# A nanobody against the folate pathway enzyme HPPK

The target is 2-amino-4-hydroxy-6-hydroxymethyldihydropteridine diphosphokinase (HPPK), from the Terrabacteria group: MNTSAIALGSNLGDRSSILTAAVESLAQTPGIILEVTSSWYQTKAVGPPQPDYLNGAAILQVEMTPQALLATLLAIESKFGRIRTQRWGARSLDLDLLLYDDLILDTPELQIPHPRMCDRAFVLVPLAEIAPNLIEPISQREIKELVKQVDSSDVHLWMGN

The starting binder is a 124-residue nanobody: QVKLEESGGGSVQTGGSLRLTCAASGRTSDLSIMGWFRQAPGKEREFVSGIRLVGGVTGYADSVKGRFTISRDNAKNTVDLQMNSLKPEDTAIYYCAAKRRGLGNNLPERFQYWGQGTQVTVSS

Predicted starting complex, target first:
């Protein structure tokens, strides 16, 4: 079993239901054990006017390669992809592979650690809830340290059901 | 075992203020989030406000933003909800709730621990 961290996001449709359904799909996937999921956080969208995101993070135990995991995440995203035909940036579901054990991988198809995770409060804040002591292998810093280095003022706890 | 006790409820006129306090006791070291839910007669329990105990990240329901403020006192092991500019629509039983670190969507409920509730009544 390998340990993987992922980020989840949705800013179109019933965001909480979409994120819940994505987590259920992951938990039902052979070779994936959902270890823990963060609370959802509401984050102001950047760029052109668009709905705010709900964001979260999860820790998975997996019996598959990082490439197979990426393919799984993309397949789950596609189940919600009919909203993606809108050209203006809103997404029903985003799933990002953040970490896979301490692997450092840099290929055109897959970059681990995720190249932007250390700059994104909407990734680090939820991840710090569930895995504050997890070490990011390039920087060799714990998530709780990394989250202090970003501006998180636009990331708020969302606790609707 | 965690026990949550609410205090500070009562009756107030429209525009008034109340401060609710939730005191946590027992095995509180693993709690990650505490917050407030409310339930009006004939309605479903709804989110009001929450705070992550490490780092202090807060959240508010849209209906209370700008009027309610959640805060935490580590020394007293309490979470407070300052409720200003109260409206009749805020009338409800207010429940304190808490969940442990590491709990995710694989649990039957998001919050494992609940207080008994405190009544807030806002008259015209």
């Amino acid at each position: 079993m390998n340990t993987s961290a992922i980020a989840l996001g949705s800013n179109l449709g019933d965001r909480s239901s979409i994120l819940t359904a994505a987590v259920e799909s992951l938990a039902q996937t052979p070779g994936i054990i959902l270890e823990v999921t963060s609370s959802w956080y509401q984050t102001k969208a950047v760029g052109p006017p668009q709905p705010d995101y709900l964001n979260g993070a999860a820790i998975l135990q997996v019996e598959m390669t990082p490439q197979a995991l990426l393919a799984t995440l993309l397949a789950i995203e596609s189940k919600f992809g009919r909203i993606r035909t809108q050209r203006w940036g809103a997404r029903s579901l985003d799933l990002d592979l953040l970490l896979y054990d301490d692997l450092i991988l840099d290929t055109p198809e897959l970059q681990i650690p995720h190249p932007r995770m250390c700059d994104r409060a909407f990734v680090l804040v939820p991840l710090a809830e569930i895995a504050p002591n997890l070490i990011e292998p390039i920087s060799q810093r714990e998530i709780k340290e990394l989250v202090k280095q970003v501006d998180s003022s636009d990331v708020h706890l969302w606790m609707g059901n | 075992q965690v026990k949550l006790e609410e205090s500070g409820g009562g009756s107030v006129q429209t525009g008034g203020s109340l401060r609710l306090t939730c005191a946590a006791s027992g095995r509180t070291s693993d709690l990650s989030i505490m917050g407030w839910f409310r339930q009006a007669p004939g309605k479903e329990r709804e989110f009001v406000s929450g705070i992550r105990l490490v780092g202090g990240v807060t959240g508010y329901a849209d209906s209370v933003k700008g009027r309610f403020t959640i805060s935490r006192d580590n020394a007293k092991n309490t979470v407070d909800l300052q409720m200003n500019s109260l409206k009749p629509e805020d009338t409800a039983i207010y429940y304190c709730a808490a969940k442990r670190r590491g709990l995710g969507n694989n649990l039957p409920e998001r919050f494992q621990y609940w207080g008994q509730g405190t009544q807030v009544t806002v008259s015209s």

The site spans target strands bearing Tyr41, His156 and Leu157, a helix bearing Val125 and Glu129, and the tail around Met159. The binder's CDR2 makes most of the initial contacts, joined by Ile33 (CDR1), Phe47 (framework) and Phe111 (CDR3). Numbering is sequential along each chain, with no antibody scheme.

All structures and binding effects here are a model's plausible guesses, not measurements. Each round mutates the incumbent, the best design so far.

## Around target Trp40 and Leu157

Round 1. Scoring of Asn105→Arg places its predicted binding below the incumbent's. In CDR3, Asn105 grazes target Trp40, whereas arginine lies against target Ala27 in a shifted pose. New hydrogen bonds, from binder Gly104 to target Glu35 and binder Glu109 to target Trp40, apparently do not compensate.

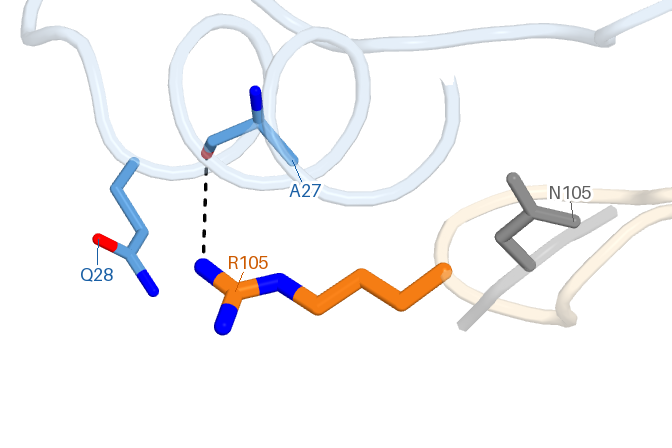
Asn105→Arg near target Ala27 and Gln28, with the old side chain gray, the new one orange and target residues blue. Each close-up shows one of several predicted models, with close polar atoms joined by dashes; only those that persist from model to model count as bonds in the text.

Round 2. Ile51→Pro brings a large predicted loss in complex formation. This CDR2 isoleucine only brushes target Leu157, yet the variant has no reliable placement. Proline lacks a backbone NH and may distort the strand leading into the loop.

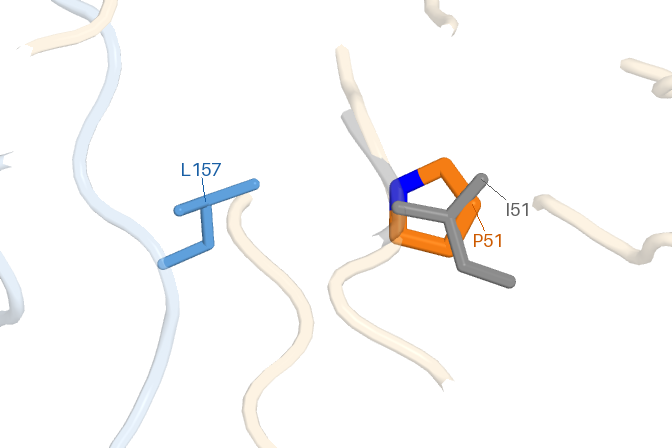
Ile51→Pro beside target Leu157.

Round 3. The Asn105→Phe variant is dropped, with far worse predicted binding. The light contact with target Trp40 gives way to an uncertain pose. As with arginine, the side chain may be too large here.

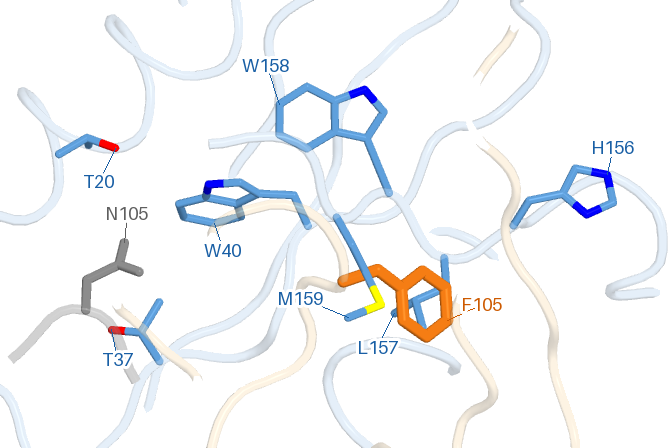
Asn105→Phe near target Thr37, Trp40 and Trp158.

Round 4. Ile33→Leu ranks far below the incumbent in predicted binding. Ile33 rests against target Leu157, while the leucine variant cannot be placed with confidence. The two are equally hydrophobic, so isoleucine's β-branched shape probably matters.

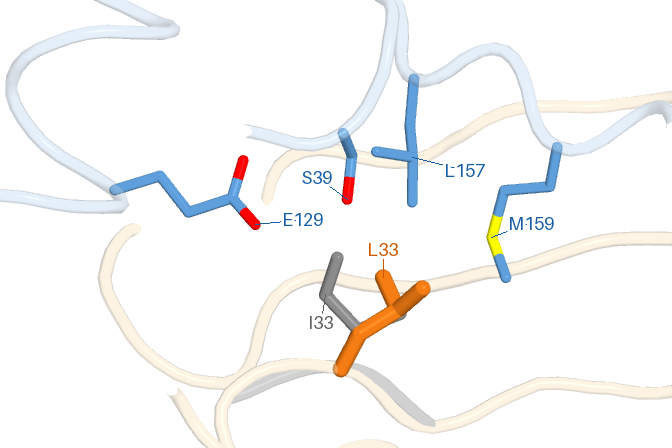
Ile33→Leu among target Ser39, Glu129, Leu157 and Met159.

## CDR2 and CDR3 along the target strands

Round 5. For Gly102→Asp + Gly104→Ile, the predicted consequence is a large loss. Both CDR3 glycines skim target Val36, and Gly104 also Thr37. With side chains added, no dependable pose emerges, and neither mutation can be singled out.

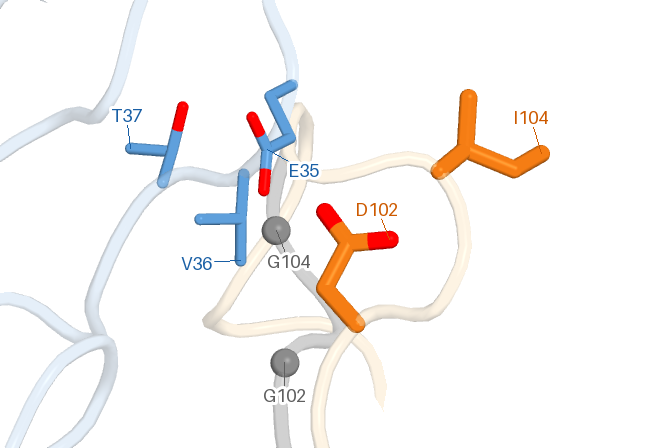
Gly102→Asp + Gly104→Ile near target Glu35, Val36 and Thr37.

Round 6. Arg101→Lys + Gly104→Ser is discarded, as it is expected to bind far worse. Binder Arg101 has only marginal contact with target Glu129, and lysine keeps its charge. These sparse contacts do not explain why the pose becomes uncertain.

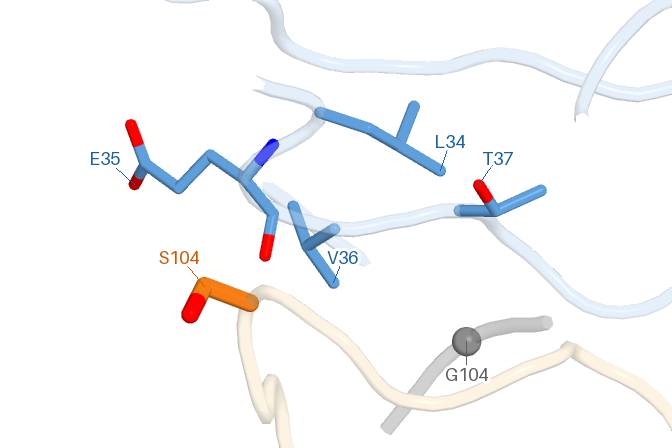
Gly104→Ser beside target residues Leu34 to Thr37.

Round 7. Val57→Tyr + Gly59→Val falls far below the incumbent in predicted binding. In CDR2, Val57 nestles against target Tyr41, His156 and Leu157, and Gly59 just reaches Leu157. The variant has no convincing pose, perhaps because added bulk holds the chains apart.

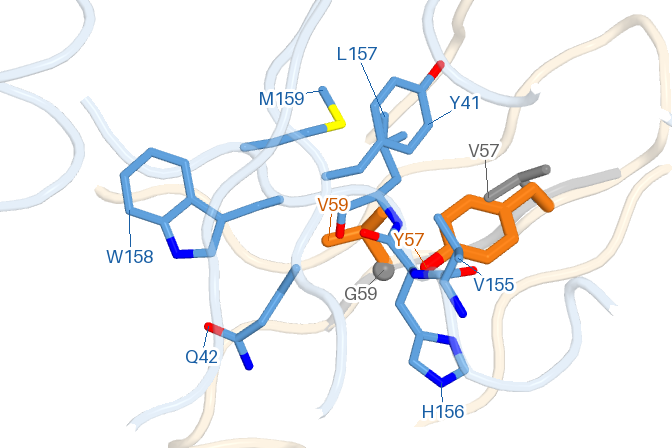
Val57→Tyr + Gly59→Val facing target Tyr41, His156 and Leu157.

Round 8. Gly50→Phe + Gly104→Asp gives a large predicted loss, with no trustworthy complex. Gly50, at the base of CDR2, lies close to target Leu157 and Met159, where a ring may not fit. The new charge near target Val36 and Thr37 could also be responsible.

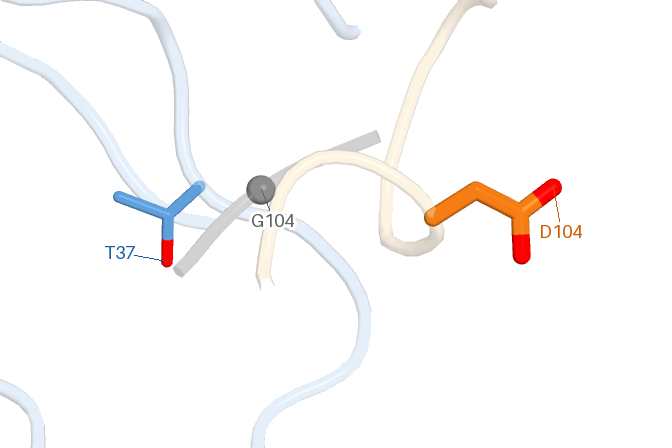
Gly104→Asp beside target Thr37.

Round 9. The Arg101→Pro variant is kept, with better predicted binding. Position 101 trades its faint contact with target Glu129 for equally faint ones with Val36 and Thr37. Binder Leu103 now leans on target Val23, and binder Gly104 forms a backbone hydrogen bond with target Trp40. Proline probably helps by shaping CDR3.

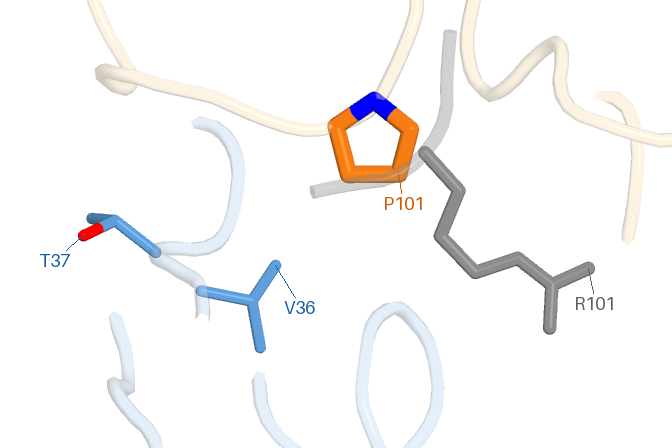
Arg101→Pro near target Val36 and Thr37.

Round 10. Ile33→Leu + Gly59→Val places far below the new incumbent in predicted binding. Both original residues touch target Leu157, with Gly59 also grazing Met159, and the variant's placement is unresolved. Leu33 was already costly alone, so little is learned about Val59.

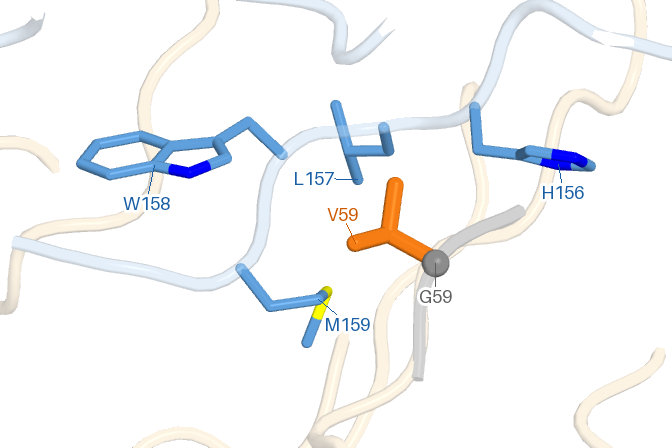
Gly59→Val near target residues His156 to Met159.

## Around target Tyr41, Val125 and Glu129

Round 11. Arg52→Leu yields a predicted gain and is carried forward. In CDR2, arginine hydrogen-bonds to target Tyr41 and the Val125 backbone and lies against Glu129, while leucine packs against all three. Binder Val54 gains contact with target Pro132 and Lys144, and binder Val57 with target Val125, although binder Leu103 leaves target Val23. A compact hydrophobic side chain seems to let CDR2 sit closer.

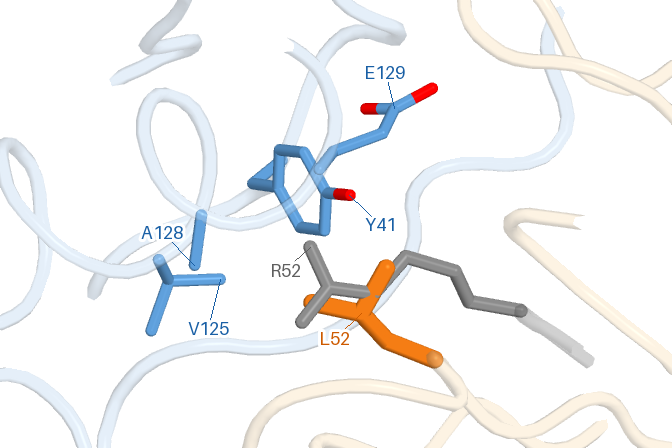
Arg52→Leu among target Tyr41, Val125, Ala128 and Glu129.

Round 12. Ser32→Asp + Gly102→Met is dropped, with far weaker predicted binding. In CDR1, Ser32 touches target Glu129, so aspartate brings like charges together. Met102 swaps glycine's backbone hydrogen bond to target Glu129 for one to Thr37. The pose shifts, and binder Leu103 and Gly104 lose their backbone bonds to target Thr37, Ser38 and Trp40. A salt bridge from binder Lys99 to target Glu129 and a bond from binder Gly104 to target Glu35 evidently fall short.

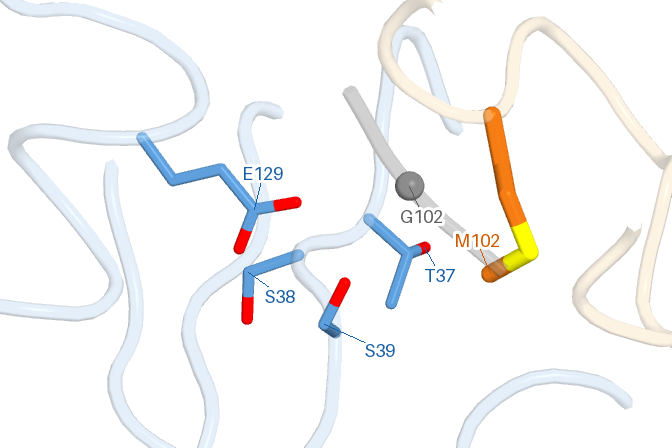
Gly102→Met near target Thr37, Ser38, Ser39 and Glu129.

Round 13. Val57→Phe + Gly102→His ranks far below the incumbent in predicted binding. Val57 fits against target Tyr41, Val125 and His156, while the Gly102 backbone bonds to target Glu129. The variant has no credible pose, and either ring could be crowding the interface.

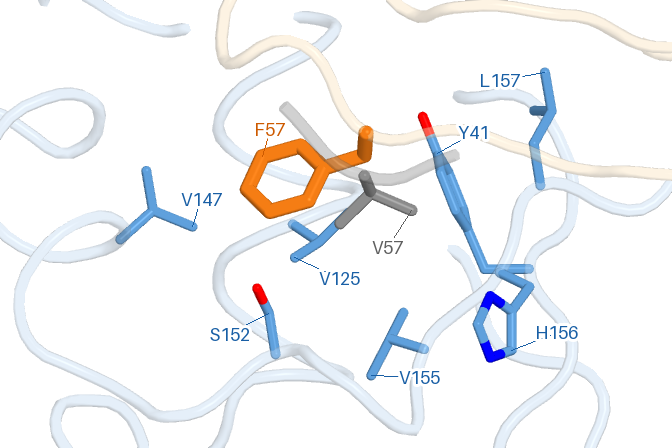
Val57→Phe among target Tyr41, Val125, Val147 and His156.

## The CDR3 and CDR2 contact patches

Round 14. Gly104→Pro + Asn106→Leu brings a predicted gain and becomes the incumbent. Proline exchanges glycine's backbone bonds with target Ser38 and Trp40 for packing against Thr37, Ser39 and Trp40. Leu106 settles on target Leu157, giving up asparagine's hydrogen bonds to Ser39, Trp158 and Met159. Binder Gly102 switches its backbone bond from target Glu129 to Thr37, while binder Lys99 and Leu103 lose bonds to target Ser39 and Thr37, respectively. Nonpolar packing appears to outweigh these losses, though the credit belongs to the pair.

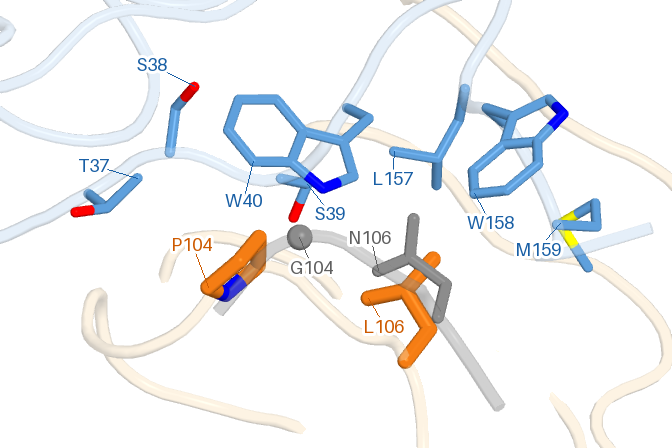
Gly104→Pro + Asn106→Leu against target Thr37, Ser39, Trp40 and Leu157.

Round 15. The Gly55→Ala + Asn105→Leu variant is kept, as it is expected to bind better. In CDR2, alanine's methyl firms up glycine's glancing contact with target Val147. Leu105, smaller than the arginine and phenylalanine tried earlier, still only grazes target Trp40, and now Ser16 and Trp158 too. Binder Asp62 gains a hydrogen bond to target Asn161, and binder Val54 leaves target Pro132. The two mutations' contributions cannot be separated.

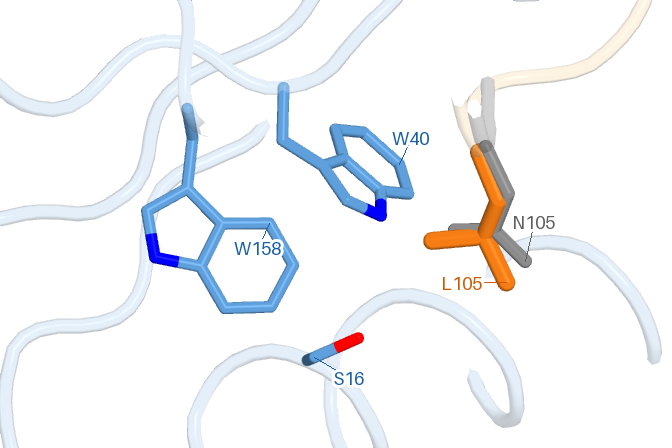
Asn105→Leu near target Ser16, Trp40 and Trp158.

Round 16. Leu52→Tyr lands far below the incumbent in predicted binding. Leucine's fit against target Tyr41, Val125 and Glu129 gives way to an unreliable pose. This space accommodates flexible arginine and favors leucine, so a broad, rigid ring probably does not fit.

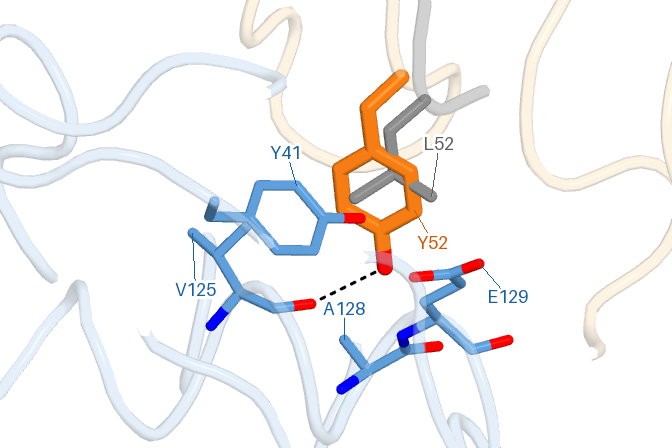
Leu52→Tyr among target Tyr41, Val125, Ala128 and Glu129.

Round 17. For Ile33→Phe + Val57→Asn, the prediction is a large loss. Phe33 still contacts target Leu157. Asn57 keeps target Val125 but exchanges packing on Tyr41 and His156 for hydrogen bonds to Ser152 and the Val155 backbone. Binder Ala55 and Leu106 gain target Val125 and Met159, respectively, while binder Pro104 loses target Thr37. Burying a polar amide may be costly, but Phe33 could equally be the cause.

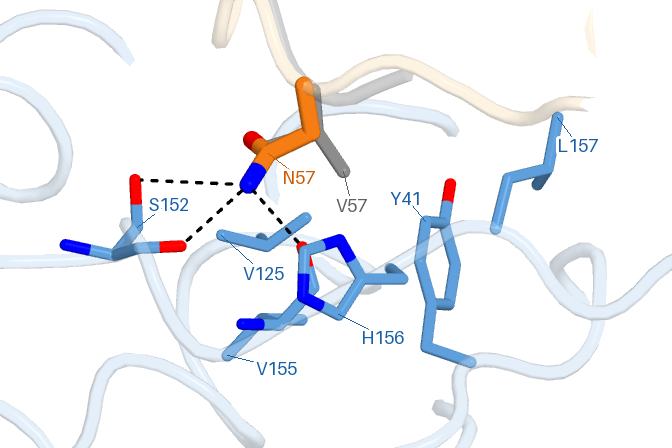
Val57→Asn among target Tyr41, Val125, Ser152 and Val155.

## What the target favors

The best design comes from round 15 and carries Arg52→Leu + Gly55→Ala + Arg101→Pro + Gly104→Pro + Asn105→Leu + Asn106→Leu. Its modelled interface is confident, and its predicted binding is far better than the starting design's.

Its sequence is: QVKLEESGGGSVQTGGSLRLTCAASGRTSDLSIMGWFRQAPGKEREFVSGILLVAGVTGYADSVKGRFTISRDNAKNTVDLQMNSLKPEDTAIYYCAAKRPGLPLLLPERFQYWGQGTQVTVSS

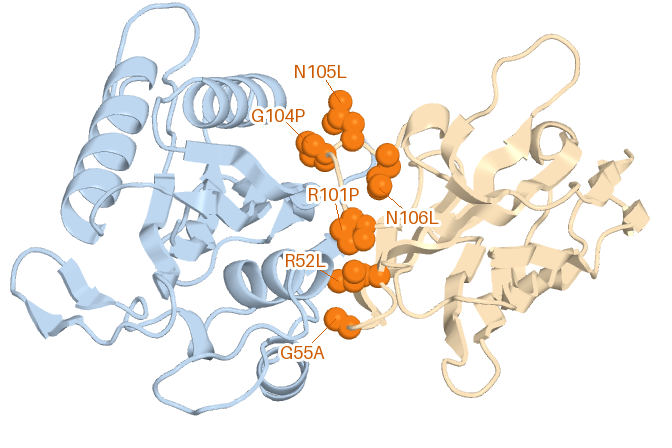
The final complex, with the target pale blue, the binder pale orange and side chains that differ from the start as orange spheres.

The predictions favor compact nonpolar side chains in CDR2: Leu52 and Val57 against target Tyr41 and Val125, Val54 against target Ala128 and Lys144, and Ala55 against target Val147. Target Leu157 is a hub, packed by binder Ile33 and Leu106 and backbone-bonded to binder Thr58. In the framework, Phe47 covers target Met159 and Asp62 bonds to target Asn161.

In CDR3, they favor Pro101 near target Ile130, Gly102 backbone-bonded to target Thr37, and Pro104 against target Thr37, Ser39 and Trp40, with leucine at 105.

Single mutations argue against binder Leu33, Pro51, Tyr52, Arg105 and Phe105. Evidence from pairs, which is less certain, discourages an acid at binder position 32 beside target Glu129, aromatic or polar residues at 57, and replacing the glycines at 50, 59 and 102. Overall, the models prefer close packing by modest side chains to added bulk or extra hydrogen bonds.